Researcher: The target is a LytTR family transcriptional regulator from Alcanivoracaceae.

Target sequence: MPSLTVRQDGPLTLVELPDGIDVDPAVQWRIYRQRLALFHMHGERRQHVIYRGNIGSLDMRAARFACGNDFARITAHKVIVLESALNRTFAHMMLTLNKPAFTVSTALSLEQARTRLLSELPPDAGNSPLAASVKGR

Starting nanobody sequence: EVQLVESGGGLVQPGGSLTLSCAASGSGIIVYRMAWYRQAPGKKRELVAGISLGGSTEYMDSVKGRFTISRDNAKNSVYLQMNSLRAEDTAVYYCAAIIFRPGTFRVYWGQGTLVTVSS

Computed backbone of the complex, before any changes:
Amino acid sequence: MPSLTVRQDGPLTLVELPDGIDVDPAVQWRIYRQRLALFHMHGERRQHVIYRGNIGSLDMRAARFACGNDFARITAHKVIVLESALNRTFAHMMLTLNKPAFTVSTALSLEQARTRLLSELPPDAGNSPLAASVKGR
Amino acid sequence: EVQLVESGGGLVQPGGSLTLSCAASGSGIIVYRMAWYRQAPGKKRELVAGISLGGSTEYMDSVKGRFTISRDNAKNSVYLQMNSLRAEDTAVYYCAAIIFRPGTFRVYWGQGTLVTVSS
Repeated sequence: MPSLTVRQDGPLTLVELPDGIDVDPAVQWRIYRQRLALFHMHGERRQHVIYRGNIGSLDMRAARFACGNDFARITAHKVIVLESALNRTFAHMMLTLNKPAFTVSTALSLEQARTRLLSELPPDAGNSPLAASVKGR
Repeated sequence: EVQLVESGGGLVQPGGSLTLSCAASGSGIIVYRMAWYRQAPGKKRELVAGISLGGSTEYMDSVKGRFTISRDNAKNSVYLQMNSLRAEDTAVYYCAAIIFRPGTFRVYWGQGTLVTVSS
């Protein structure tokens, strides 16, 4: 069975969730620990990250954690790929009930998410907070 | 425990009509999105129609104007009125819902009801 994976995809981070996963606090901690490891591995730059996969349930404590300060310290922009109308509802409920201190958006495909996030990166760097603060308008 | 129970499937001639029903049961639930999906043999499951708690609807292109989704929030039920049925509408139809129980939103699926459109 496909498992939860968190990996570096060029300058981006990619989180792939197994189809129908129950997203509870333990799952969010697994994601956080793996994202944190990549964060430290890649210069401690806040990540431009893509989440994909249809989830089966969302625990409200897990949703709150996903929008909390631990993730905010390592996230520049999170894009959630909406692979079904059901995922659109989950994303809407999470964002309506919580307000993350980082940018969250949705995309209709992995390619749309990649294009959006790559367009936000400086030409010579990944998702560094310093690089983001230096770039012009 | 939460259950979705579908009914209304059957055999019908082209041009005929059927109404599918699905009721969500369980104590302490709030039913958010409800939808009908279908799956024909050898094909992917596809969204047919969906309806939000507030009544907003969406339809796949091939059923617009022929199918109407509606819901009765007091009964936690969703309905699919299918008119002008065609052979390509033959499939197993599944009810789906996103349901909140304290602490968790979860997708629930019915067991499916067969619709056969044949002369």

Modeller: All structures and binding effects here are model predictions, and experiments might show something different.

Researcher: Numbering sequentially along each chain, the first candidate has Thr104Tyr and Arg106Thr in the binder's CDR3 loop. Thr104 only grazes the target, while Arg106 forms a salt bridge with target Asp22 and rests against Ser57. What happens?

Modeller: Predicted binding is weaker than for the starting design, which remains our reference. No reliable pose emerges. Losing the salt bridge may hurt, though the bulky tyrosine could too.

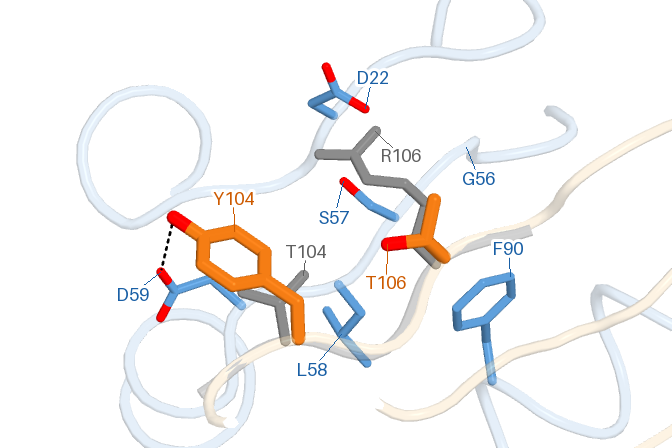
Thr104Tyr and Arg106Thr near target Asp22 and Ser57, with old side chains gray, new ones orange and target residues blue. These views use one predicted model apiece and draw its polar contacts as dashes; a bond that most other predictions lack is treated as absent in the text.

Researcher: What about Phe105Gln in CDR3? Phe105 makes a backbone hydrogen bond with target Leu58 and touches Met60, Phe90, Met93 and Leu97.

Modeller: This is expected to be a much weaker binder, and its placement is uncertain. A polar amide probably suits that hydrophobic patch poorly.

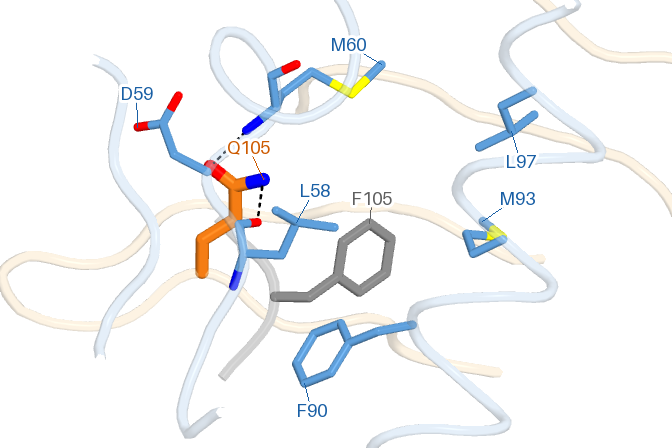
Phe105Gln beside target Met60, Phe90, Met93 and Leu97.

Researcher: And Val107Ile? This CDR3 valine bonds backbone to backbone with target Gly56 and contacts the helical residues Leu86 and Phe90.

Modeller: Predicted binding is stronger, so this becomes the reference. Isoleucine keeps those contacts and also packs against Gly56. Its extra carbon probably fills the space better while preserving the branched shape that favors an extended backbone.

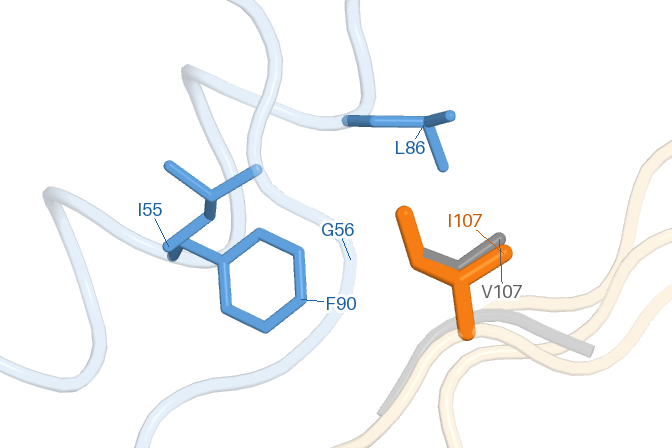
Val107Ile with target Gly56, Leu86 and Phe90.

Researcher: Suppose that isoleucine changes through Ile107His, alongside Arg33Trp in CDR1, where the arginine sits near the like-charged target Arg88.

Modeller: That candidate is expected to bind more weakly. Trp33 meets target Ala85 and Thr89, and His107 adds a hydrogen bond to the target's Ile55 backbone, but binder framework residue Tyr37 loses contact with target Leu86. A polar ring may be unwelcome here, although neither substitution is isolated.

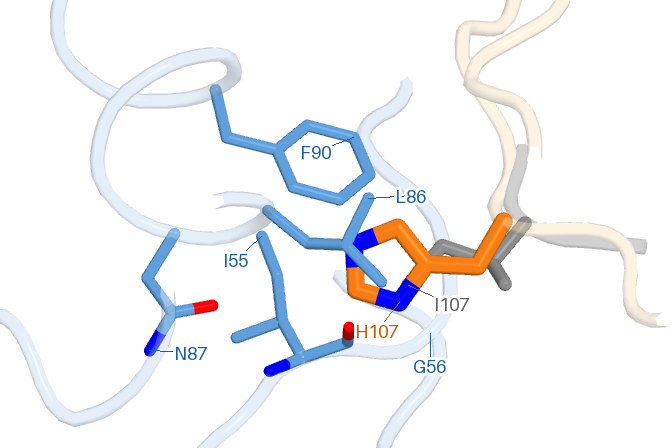
Ile107His near target Ile55, Gly56 and Leu86.

Researcher: How do Ile98Val and Phe105Ala fare together? In CDR3, Ile98 touches target Leu86, Thr89 and Phe90, while Phe105 covers the patch around target Met93.

Modeller: Predicted binding is much stronger, and both join Ile107 in the reference. Val98 keeps the same partners. Ala105 retains its backbone bond and target Phe90 and Met93, giving up Met60 and Leu97. Meanwhile, binder Tyr32, Arg33 and Phe100 gain packing against target Thr89, Ala85 and Met93, respectively. Smaller side chains may let the surrounding loops settle closer.

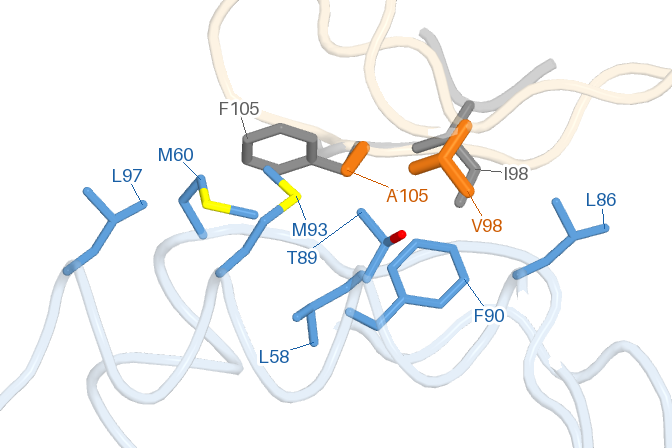
Ile98Val and Phe105Ala facing target Leu86, Phe90 and Met93.

Researcher: What of Phe100Val with Ile107Trp? Phe100, in CDR3, lies against target Met60 and Met93, and Ile107 against Leu86 and Phe90.

Modeller: The pair gives far weaker predicted binding, with no dependable pose. Tryptophan may crowd its site, while valine may fall short of the methionines.

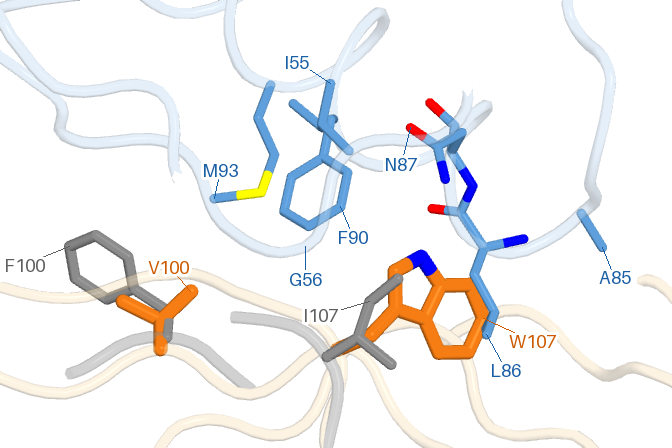
Phe100Val and Ile107Trp laid onto the earlier design's pose, near target Leu86, Phe90 and Met93.

Researcher: Ala105Phe and Ile107Val restore two starting residues. Ala105 currently touches target Phe90 and Met93, and Ile107 touches Leu86 and Phe90. How does that compare?

Modeller: It is expected to be a weaker binder than the reference. Phe105 regains target Met60 and Leu97, but binder Tyr32 loses target Thr89, and binder Phe100 loses Met93. The large ring may obstruct its neighbors, though valine was already the less favored residue at 107.

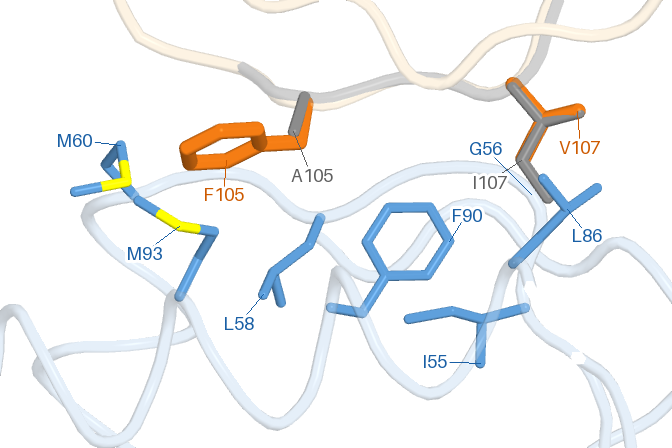
Ala105Phe and Ile107Val with target Met60, Leu86, Phe90 and Met93.

Researcher: Consider Phe100Tyr and Ile107Met, changing the ring on the target's two methionines and the side chain on its Leu86 and Phe90.

Modeller: Predicted binding is much weaker. Both new residues keep the same partners, so the contacts don't explain it. Burying a hydroxyl or ordering a flexible methionine might carry a cost.

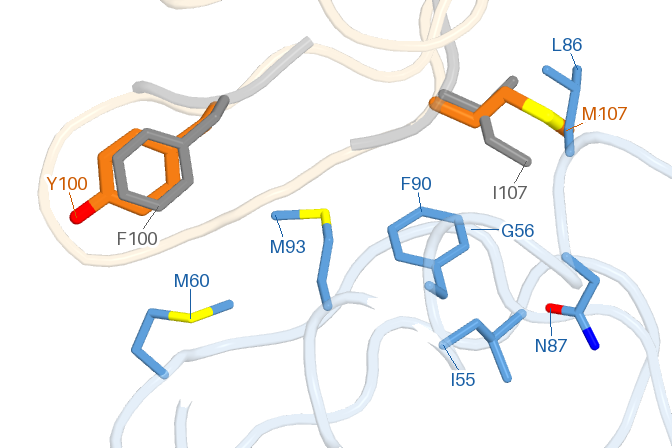
Phe100Tyr and Ile107Met beside target Met60, Leu86, Phe90 and Met93.

Researcher: And Phe100Ile with Ala105Val? The existing residues share target Met93, with Phe100 also on Met60 and Ala105 on Phe90.

Modeller: A much weaker binder is expected. Val105 reaches target Met60, but Ile100 loses it. Binder Arg33 also loses packing against target Ala85 and Leu86, and binder Val98 against Phe90. The two branched replacements may disturb how the loops sit.

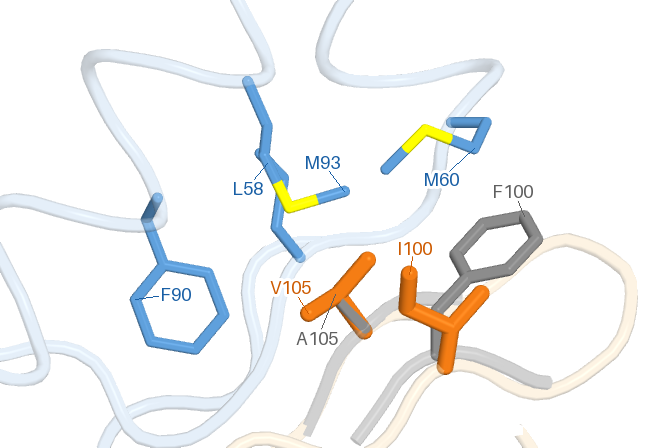
Phe100Ile and Ala105Val near target Met60, Phe90 and Met93.

Researcher: What does Ile107Arg do alone, where isoleucine meets target Leu86 and Phe90?

Modeller: It makes predicted binding far weaker. Arginine keeps those contacts and the backbone bond, and even adds a salt bridge to target Asp19. That probably fails to repay the cost of bringing a long, charged side chain into a hydrophobic site.

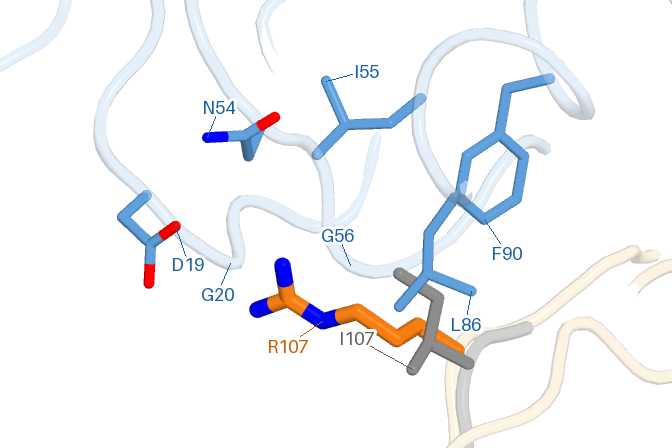
Ile107Arg with target Asp19, Leu86 and Phe90.

Researcher: Take Arg33Glu with Ile107His. Arg33, near target Arg88, now touches Ala85 and Leu86 and hydrogen bonds to Thr89 and the Ala85 backbone. Ile107 rests on target Leu86 and Phe90.

Modeller: This candidate is expected to be a much weaker binder, and it cannot be placed reliably. Glutamate might seem to complement target Arg88, but any attraction is apparently outweighed, perhaps by replacing the hydrophobic isoleucine.

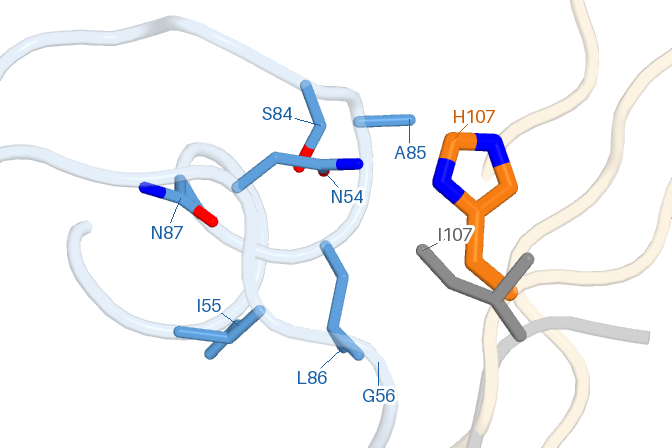
Ile107His near target Ile55, Gly56 and Leu86.

Researcher: How about Ala96Val and Ile107Gln? Ala96, in CDR3, only brushes target Leu86, which Ile107 contacts along with Phe90.

Modeller: Binding is predicted to be far weaker. Val96 packs against target Leu86, but binder Arg33, Tyr37 and Trp109 all lose it. Gln107 bonds to the target's Ile55 backbone and loses Phe90. The new contacts seem a poor trade for that packing.

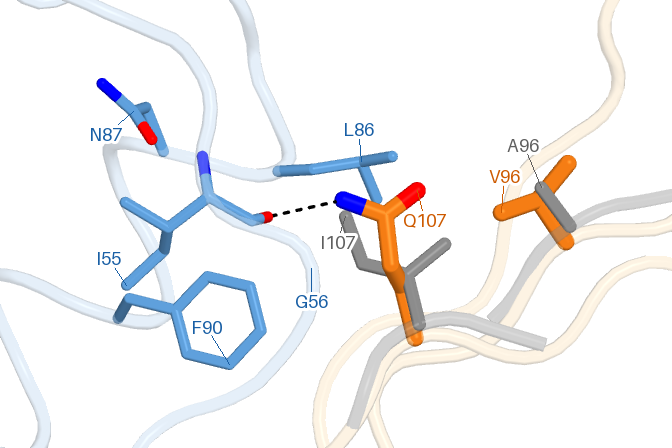
Ala96Val and Ile107Gln around target Ile55, Leu86 and Phe90.

Researcher: What if Arg33Glu comes with Val98Leu? Arg33 bonds to target Ala85 and Thr89, while Val98 sits against Leu86, Thr89 and Phe90.

Modeller: Predicted binding is much weaker. Glu33 keeps target Leu86 and the Thr89 bond but loses Ala85, and Leu98 loses Leu86. Either substitution could spoil the fit against this helix.

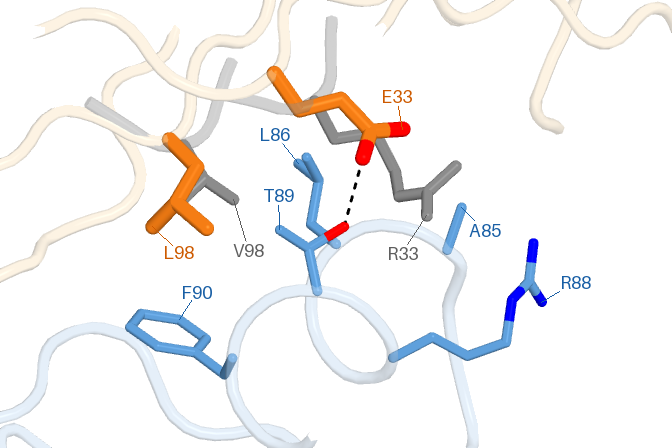
Arg33Glu and Val98Leu along target Ala85, Leu86, Thr89 and Phe90.

Researcher: And Glu58Leu with Gly103Ala? Binder Glu58, in CDR2, forms a salt bridge with target Arg88. Gly103, in CDR3, shares a backbone hydrogen bond with target Met60.

Modeller: The expected result is a weaker binder. Ala103 keeps its bond, but the new leucine has no lasting target contact. Losing the salt bridge is a plausible cause, even though binder Arg33 no longer sits near Arg88. Alanine could also strain the loop.

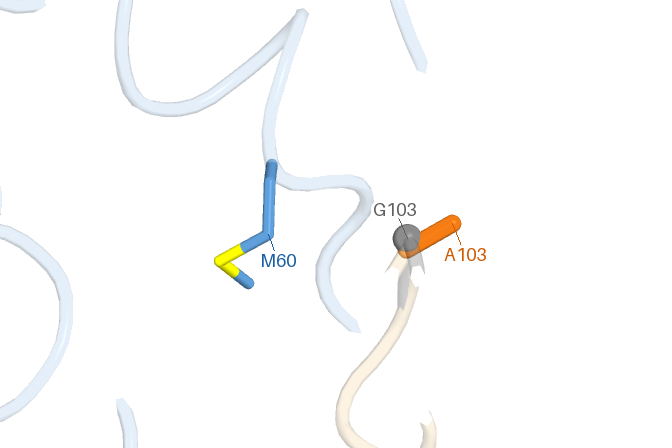
Gly103Ala beside target Met60.

Researcher: What about Arg33Ile alone, replacing the arginine that bonds to target Ala85 and Thr89 near Arg88?

Modeller: Predicted binding is essentially unchanged, so the reference keeps arginine. Isoleucine lies against target Ala85, Leu86 and Thr89. Packing and relief from charge repulsion may offset the lost hydrogen bonds.

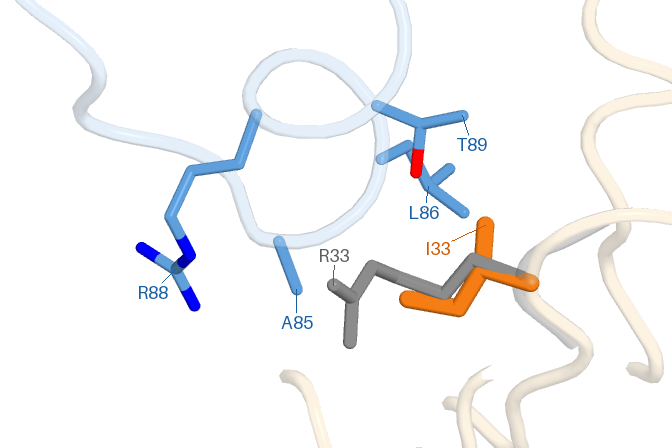
Arg33Ile with target Ala85, Leu86, Arg88 and Thr89.

Researcher: How do Pro102Ala and Thr104Asn fare in CDR3? Pro102 has no persistent target contact, and Thr104 skims the target from Ser57 to Met60.

Modeller: This is expected to be a stronger binder, and it becomes the reference. Asn104 hydrogen bonds to the backbone of target Asp59, which may secure the loop along that strand. Ala102 makes no steady contact, though removing proline could help by freeing the backbone.

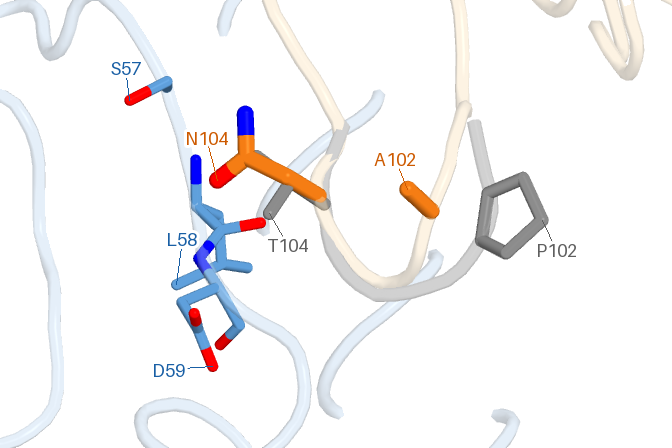
Pro102Ala and Thr104Asn near target Ser57, Leu58 and Asp59.

Researcher: Which candidate ranks best overall?

Modeller: That one, carrying Ile98Val, Pro102Ala, Thr104Asn, Phe105Ala and Val107Ile. Its interface is confidently modelled, and its predicted binding is much stronger than the starting design's.

Final sequence: EVQLVESGGGLVQPGGSLTLSCAASGSGIIVYRMAWYRQAPGKKRELVAGISLGGSTEYMDSVKGRFTISRDNAKNSVYLQMNSLRAEDTAVYYCAAVIFRAGNARIYWGQGTLVTVSS

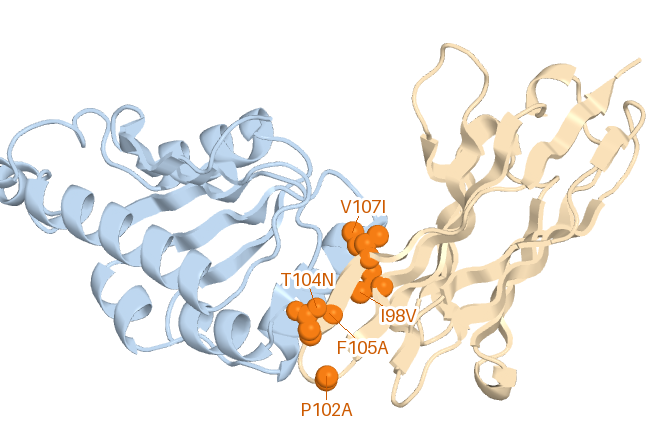
The final complex, with the target pale blue, the binder pale orange and side chains that differ from the start as orange spheres.

Researcher: So what does this target want from a binder?

Modeller: The predictions favor a CDR3 whose backbone at 103, 105 and 107 pairs with target Met60, Leu58 and Gly56, while compact hydrophobic side chains cover Leu86, Phe90 and Met93. On the binder, that means isoleucine at 107, valine at 98 together with alanine at 105, and probably phenylalanine at 100, supported by Tyr32, Tyr37 and Trp109.

Around that core, they favor Asn104 together with Ala102, and keeping the salt bridges from binder Glu58 and Arg106 to target Arg88 and Asp22. Binder position 33 accepts arginine or isoleucine. They disfavor glutamine at 105 and arginine at 107 and, judging only from paired substitutions, glutamate at 33 and other polar, bulky or flexible residues at 107, even when these add a hydrogen bond.